# Fitting a minibinder to an anticodon-binding domain

A tryptophan sits in a loop near the start of this target, an anticodon-binding domain-containing protein from Alphaproteobacteria. With neighboring loops and a helix that mixes hydrophobic and acidic side chains, it forms the site for a 79-residue, three-helix minibinder.

Target sequence: MTTASIIWPDAIAPFRAGILNLRQNDPATDKICDALHDKFDADCLYDDREERAGAKFAEADLMGHPWQIIVGPRGAAAGQVELKRRATGERFELSVEDALAKVLA

Starting binder: GNHNEYSYEDDIEDGRQSVEAIKFILANGKPPPGLSKARVRKLIKIARFLLTISIKYKYPPAKIAMYRRLYEFLLRLAQ

Predicted complex (target, then binder):
């Protein structure tokens, strides 16, 4: 039996990354998410909905984006984002610049 | 105190439970044991979003079909 993979290979994923805003209307969080969205343009799915974080995580996981960039208010205040590699489950806490470098490498 | 701890971590765990339920359905073609009506309603919302995004951004037909079958299955389960 072959089960279709939820996880996208990097080369054919519709979006390289999902950007998850965990506190919509928080200025620091919104600013970082907007900057990320500007850099990725169409190569990301930016989830800026006023929705619970748990639902956003569930949907992003099930869509299977190769990367998730997760921006919460505490991290945003420190200039930090969480980066998750879907295929390995590896998680990183990085500056915005370092997260971009890692995803775009 | 307790209020702040409940809202975020409980929400994350709730989302994780929805993911596990959907993975079970996709793998087995049937609902996991003990799936509540409240959970089914949450799964419908998730599946609707997955299907909507897949159509909007023109995902491969096999992926759209998978999300559509999941969504339709959950709607029947809720009846």
């Amino acid at each position: 039996m072959t089960t279709a993979s939820i996880i996208w290979p990097d080369a054919i994923a519709p979006f390289r990354a999902g950007i998850l805003n965990l506190r919509q209307n928080d200025p620091a969080t919104d600013k970082i998410c907007d900057a990320l969205h500007d850099k990725f343009d169409a190569d990301c799915l930016y989830d800026d909905r006023e929705e619970r974080a748990g639902a956003k995580f569930a949907e992003a996981d099930l869509m299977g984006h190769p990367w998730q960039i997760i921006v919460g208010p505490r991290g945003a205040a420190a200039g930090q984002v969480e980066l998750k590699r879907r295929a390995t489950g590896e998680r990183f806490e990085l500056s915005v610049e370092d997260a971009l470098a890692k995803v775009l490498a | 105190g307790n209020h702040n701890e409940y809202s975020y971590e409980d929400d994350i765990e709730d989302g994780r439970q929805s993911v596990e339920a959907i993975k079970f359905i996709l793998a087995n073609g049937k609902p996991p044991p003990g799936l509540s009506k409240a959970r089914v309603r949450k799964l419908i919302k998730i599946a609707r979003f997955l299907l909507t995004i897949s159509i909007k951004y023109k995902y491969p037909p096999a992926k759209i079909a998978m999300y559509r079958r999941l969504y339709e299955f959950l709607l029947r389960l809720a009846q």

All structures and outcomes here come from computational prediction, and none has been measured in an experiment. Each candidate is compared with the parent sequence, the best design up to that point.

## 1. V19F

Problem: Binder Val19, in helix 1, becomes phenylalanine. How does the larger side chain fare?

Solution: Predicted binding is far weaker. Valine rests against target Ala58, Asp61 and Leu62, whereas phenylalanine meets target Leu62 and Met63 with the binder docked differently. The ring probably lacks room in the original arrangement, and Val19 stays.

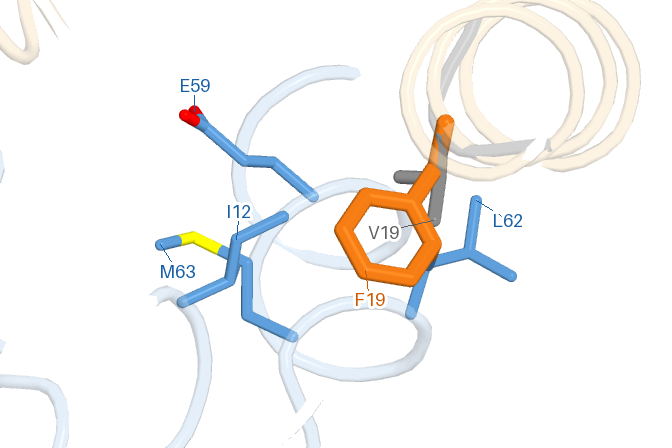
V19F near target Glu59, Leu62 and Met63 (blue), with the old side chain gray, the new one orange and the old binder laid onto the new pose. Dashes in these pictures mark polar contacts in a single prediction; the discussion ignores those that don't recur across predictions.

## 2. Y59W

Problem: What follows when Tyr59, in a binder loop, becomes tryptophan?

Solution: Predicted affinity increases, and Y59W enters the parent sequence. Tryptophan keeps tyrosine's contacts with target Trp8, Pro14 and Phe15 and adds Met63, suggesting that its broader ring covers this hydrophobic patch more fully. Elsewhere, gains include a hydrogen bond from binder Lys63 to the backbone of target Ile6.

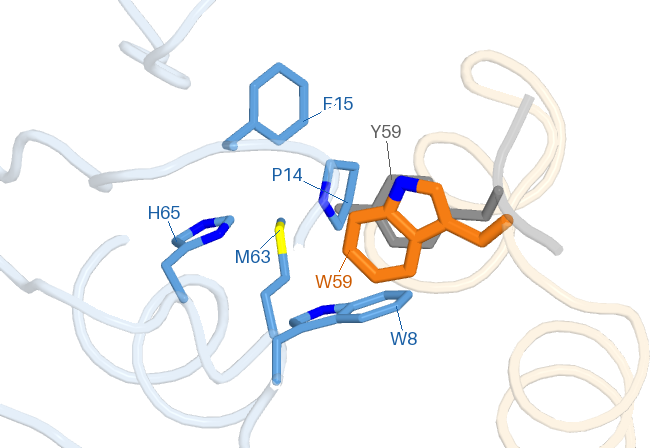
Y59W among target Trp8, Pro14, Phe15, Met63 and His65.

## 3. G15H

Problem: Binder Gly15 lies in helix 1. What does histidine do here?

Solution: The modelled interaction gets much weaker. Glycine only grazes target Gly54, Phe57 and Ala58, while histidine presses against them and hydrogen-bonds to target Asp61. However, binder Tyr8 loses target Leu22 and Pro73, and binder Ile12 loses target Ala53. The added bulk may wedge the helices apart, so glycine remains.

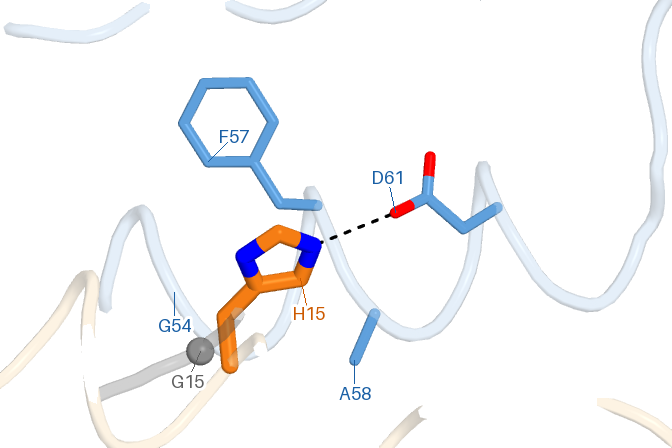
G15H facing target Gly54, Phe57, Ala58 and Asp61.

## 4. W59I

Problem: How does branched isoleucine compare with the binder's Trp59?

Solution: This mutation is computed to be unfavorable and is dropped. The binder adopts another pose, in which isoleucine touches target Pro14 and Phe15 but misses Trp8 and Met63. It seems too small to span the patch.

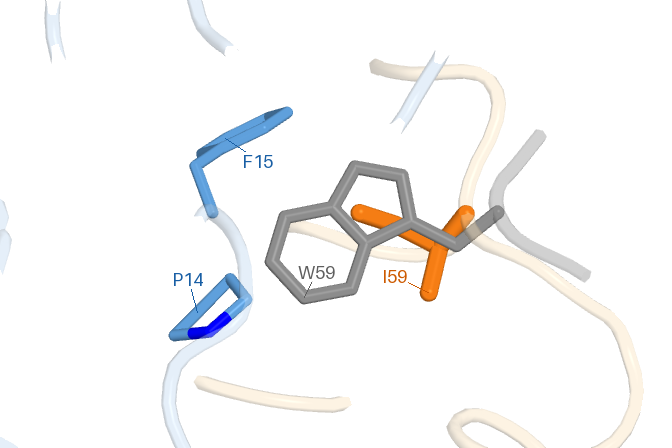
W59I beside target Pro14 and Phe15, with the old binder laid onto the new pose.

## 5. F49Y

Problem: Binder Phe49, in helix 2, gains a hydroxyl to become tyrosine. What is the effect?

Solution: Predicted binding is stronger, and F49Y is carried forward. Both rings lie against target Arg49, Glu59 and Met63, so these contacts alone do not explain the gain, although a hydroxyl may suit the charged surroundings. Elsewhere, binder Tyr6 picks up target Arg52 and binder Ile53 meets target Leu45, while losses include the salt bridge from binder Lys23 to target Asp61.

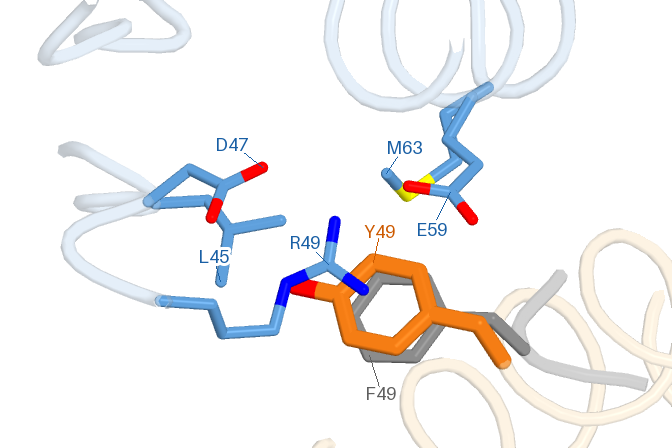
F49Y with target Leu45, Asp47, Arg49, Glu59 and Met63.

## 6. Y67M

Problem: What happens if methionine replaces binder Tyr67 in helix 3?

Solution: Predicted affinity decreases, so tyrosine stays. Its ring brushes target Leu62 and Met63, whereas methionine makes no lasting contact. Binder Leu50 also loses target Glu59, and binder Trp59 loses target Phe15, suggesting that the tyrosine helps position other interface residues.

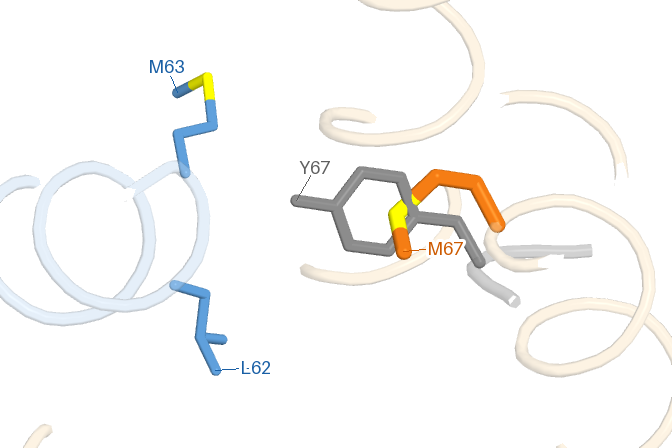
Y67M near target Leu62 and Met63.

## 7. R69S

Problem: Binder Arg69, also in helix 3, becomes small, neutral serine. How does this candidate rank?

Solution: Predicted binding is essentially unchanged, probably because neither residue steadily touches the target. Binder Lys63 gains a hydrogen bond to the backbone of target Ser5 without evident benefit. The parent sequence keeps Arg69.

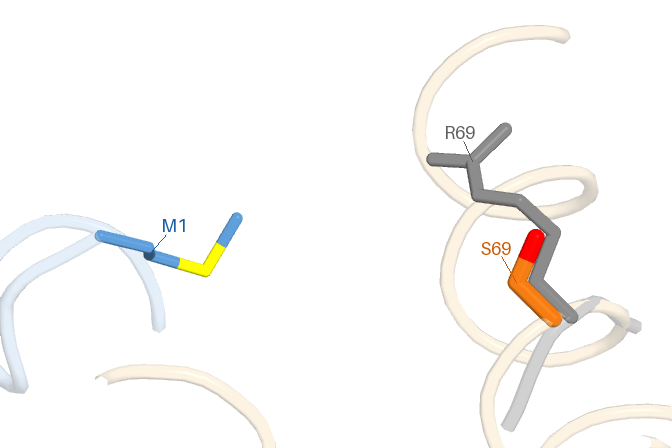
R69S shown with target Met1.

## 8. Y57W

Problem: What does tryptophan do in place of binder Tyr57, in helix 2?

Solution: The modelled interaction stays about as strong, and the mutation is not adopted. Tyrosine contacts target Phe15 and Leu45, while tryptophan contacts only Phe15. Its larger surface may offset the loss.

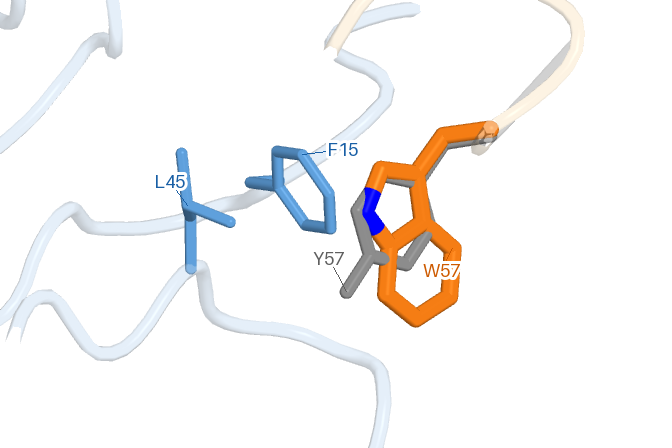
Y57W beside target Phe15 and Leu45.

## 9. D11Y

Problem: Binder Asp11, in helix 1, becomes tyrosine. What comes of trading an acid for a ring?

Solution: Predicted affinity decreases sharply, and Asp11 stays. Aspartate lies against target Arg52 and hydrogen-bonds to the backbone of target Ala53 and Gly54. The candidate cannot be placed reliably, plausibly because a bulky ring cannot reproduce this compact polar anchor.

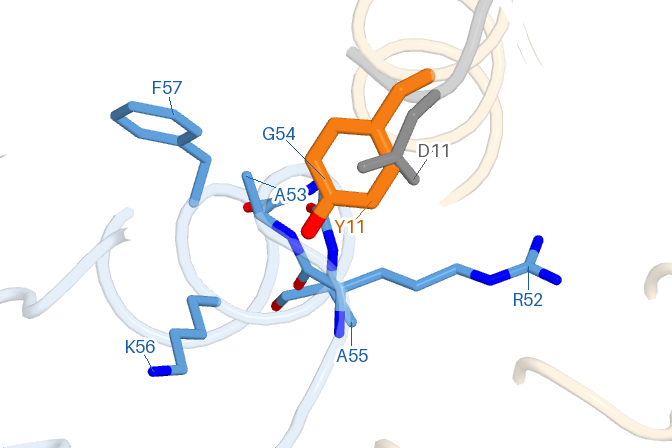
D11Y laid onto the parent's pose, near target Arg52, Ala53, Gly54 and Phe57.

## 10. Y49H

Problem: How does histidine fare in place of the binder's Tyr49?

Solution: Predicted binding is weaker, so tyrosine is retained. Histidine still touches target Arg49 and Glu59 and adds a hydrogen bond to Glu59, but loses target Met63. Phenylalanine and tyrosine both reach that methionine, so the packing may matter more than the new bond.

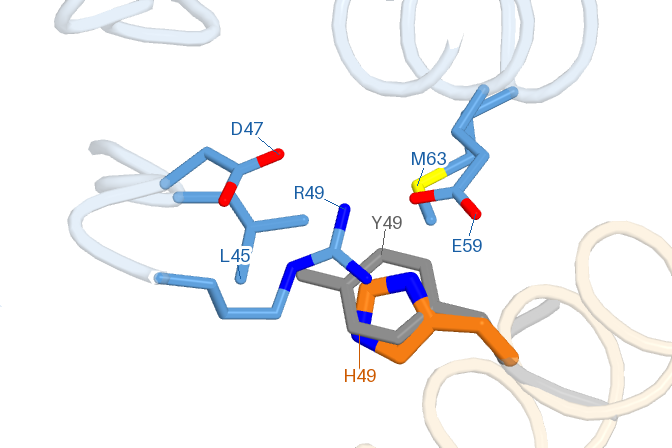
Y49H among target Asp47, Arg49, Glu59 and Met63.

## 11. I53K

Problem: What results when binder Ile53, in helix 2, becomes lysine?

Solution: The mutation is computed to be strongly unfavorable and is discarded. Lysine meets the same target residues, Leu45 and Met63, but the pose shifts and binder Lys23 loses target Ile6. The likely cost is placing a charge between hydrophobic side chains.

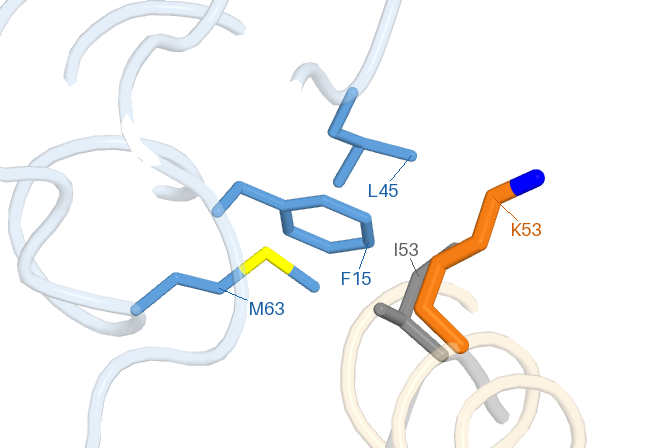
I53K with target Phe15, Leu45 and Met63.

## 12. L50R

Problem: Binder Leu50, in the same helix, becomes arginine. How does the prediction respond?

Solution: The modelled interaction gets far weaker, and leucine remains. It nestles against target Glu59, Leu62 and Met63, while the arginine candidate has no dependable docking arrangement. Despite the nearby glutamate, this spot appears too tight or too nonpolar for a long, charged side chain.

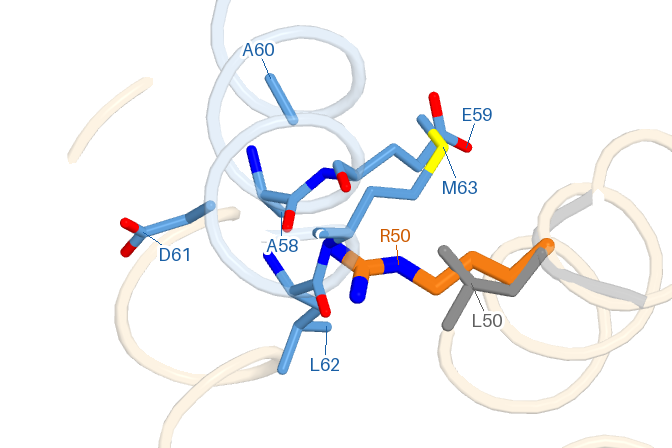
L50R laid onto the parent's pose, near target Glu59, Leu62 and Met63.

## 13. D11E

Problem: Glutamate has the same charge as binder Asp11 and one more carbon. What does that swap do?

Solution: Predicted affinity decreases, so aspartate is kept. Glutamate forms a salt bridge with target Arg52 and retains the backbone hydrogen bond to target Ala53, but loses the one to Gly54. Binder Tyr6 also parts from target Arg52. The shorter acid seems better matched to this backbone.

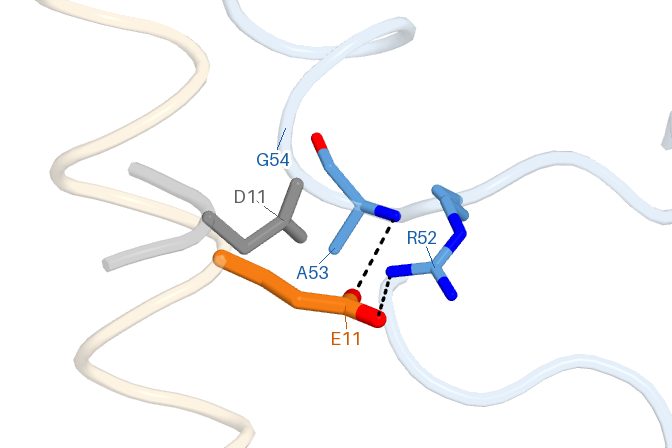
D11E beside target Arg52, Ala53 and Gly54.

## 14. G15A

Problem: What happens when binder Gly15 gains a methyl group to become alanine?

Solution: Predicted binding is much weaker. Glycine lightly touches target Gly54 and Ala58, whereas the alanine candidate finds no reliable pose. Together with the histidine result, this suggests that the helices approach too closely for a side chain. Gly15 stays.

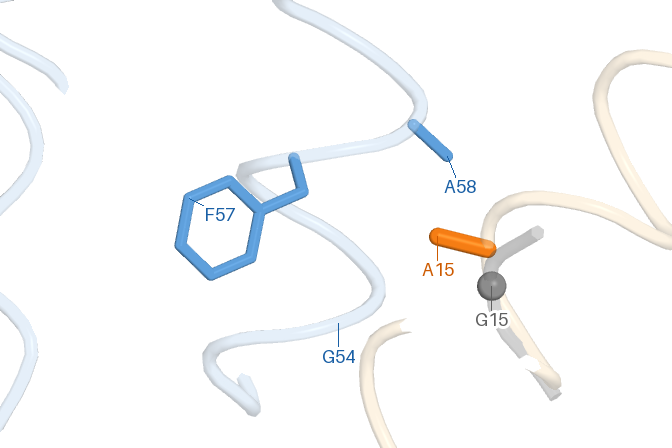
G15A facing target Gly54, Phe57 and Ala58.

## 15. K63R

Problem: Binder Lys63, in helix 3, becomes arginine. How do the two basic residues compare?

Solution: The modelled interaction gets stronger, and K63R joins the parent sequence. Lysine leans on target Trp8. Arginine keeps that contact, adds target Ile6, and hydrogen-bonds to the backbone of target Ile6 and Met63. Its forked guanidinium group probably helps by bridging the two segments. Binder Trp59 also gains target His65.

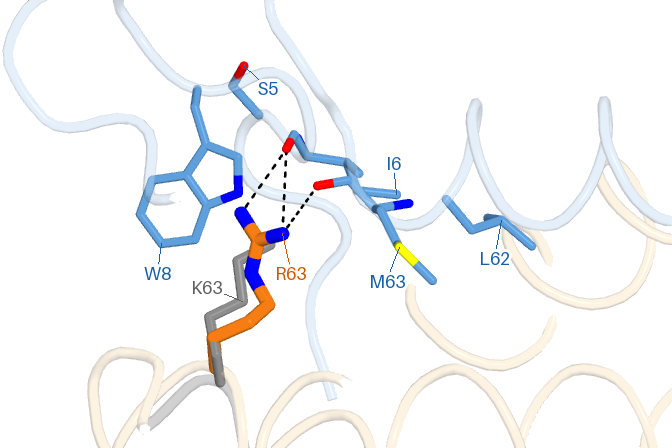
K63R among target Ser5, Ile6, Trp8, Leu62 and Met63.

## 16. Y57M

Problem: What does flexible methionine do in place of binder Tyr57?

Solution: This mutation is computed to be unfavorable, and tyrosine stays. Methionine keeps target Phe15 but loses Leu45, and binder Arg63 no longer rests against target Ile6. Tryptophan also gives up target Leu45 without a clear penalty, so the missing aromatic ring is the likelier cause.

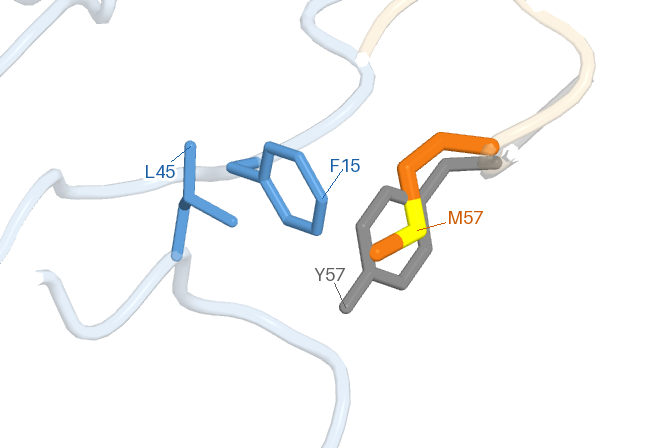
Y57M beside target Phe15 and Leu45.

## The resulting design

The best design carries F49Y, Y59W and K63R. Its predicted binding is far stronger than that of the starting binder, and its interface is modelled with confidence.

Final binder: GNHNEYSYEDDIEDGRQSVEAIKFILANGKPPPGLSKARVRKLIKIARYLLTISIKYKWPPARIAMYRRLYEFLLRLAQ

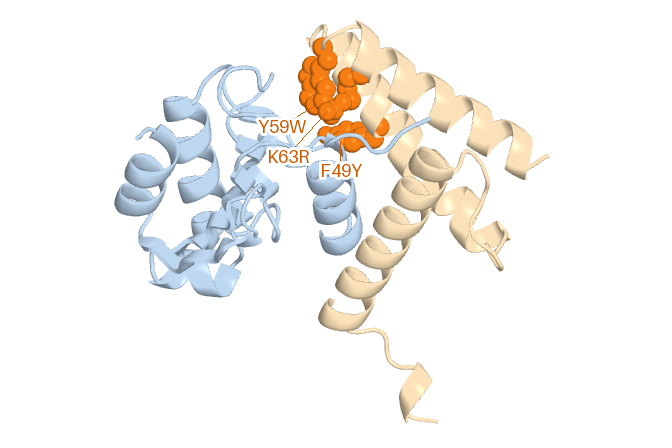
The final complex, with the target pale blue, the binder pale orange and the side chains of F49Y, Y59W and K63R as orange spheres.

## What this target wants

In binder helix 1, the predictions favor a close fit: a short acid at position 11 for the backbone of target Ala53 and Gly54, glycine at 15, and compact valine at 19. In helix 2, they favor aliphatic Leu50 and Ile53 around target Met63, tyrosine at 49 beside target Arg49 and Glu59, and an aromatic ring at 57 against target Phe15.

Around target Trp8, the preferred binder residues are a broad tryptophan at 59 and an arginine at 63 that reaches the target backbone. Binder Tyr67, which hydrogen-bonds to the backbone of target Leu62 in the final model, is worth keeping, while position 69 tolerates serine. The predictions disfavor extra bulk at binder positions 11, 15 and 19, positive charge at 50 and 53, and histidine at 49, as well as loss of the ring at 57, 59 or 67.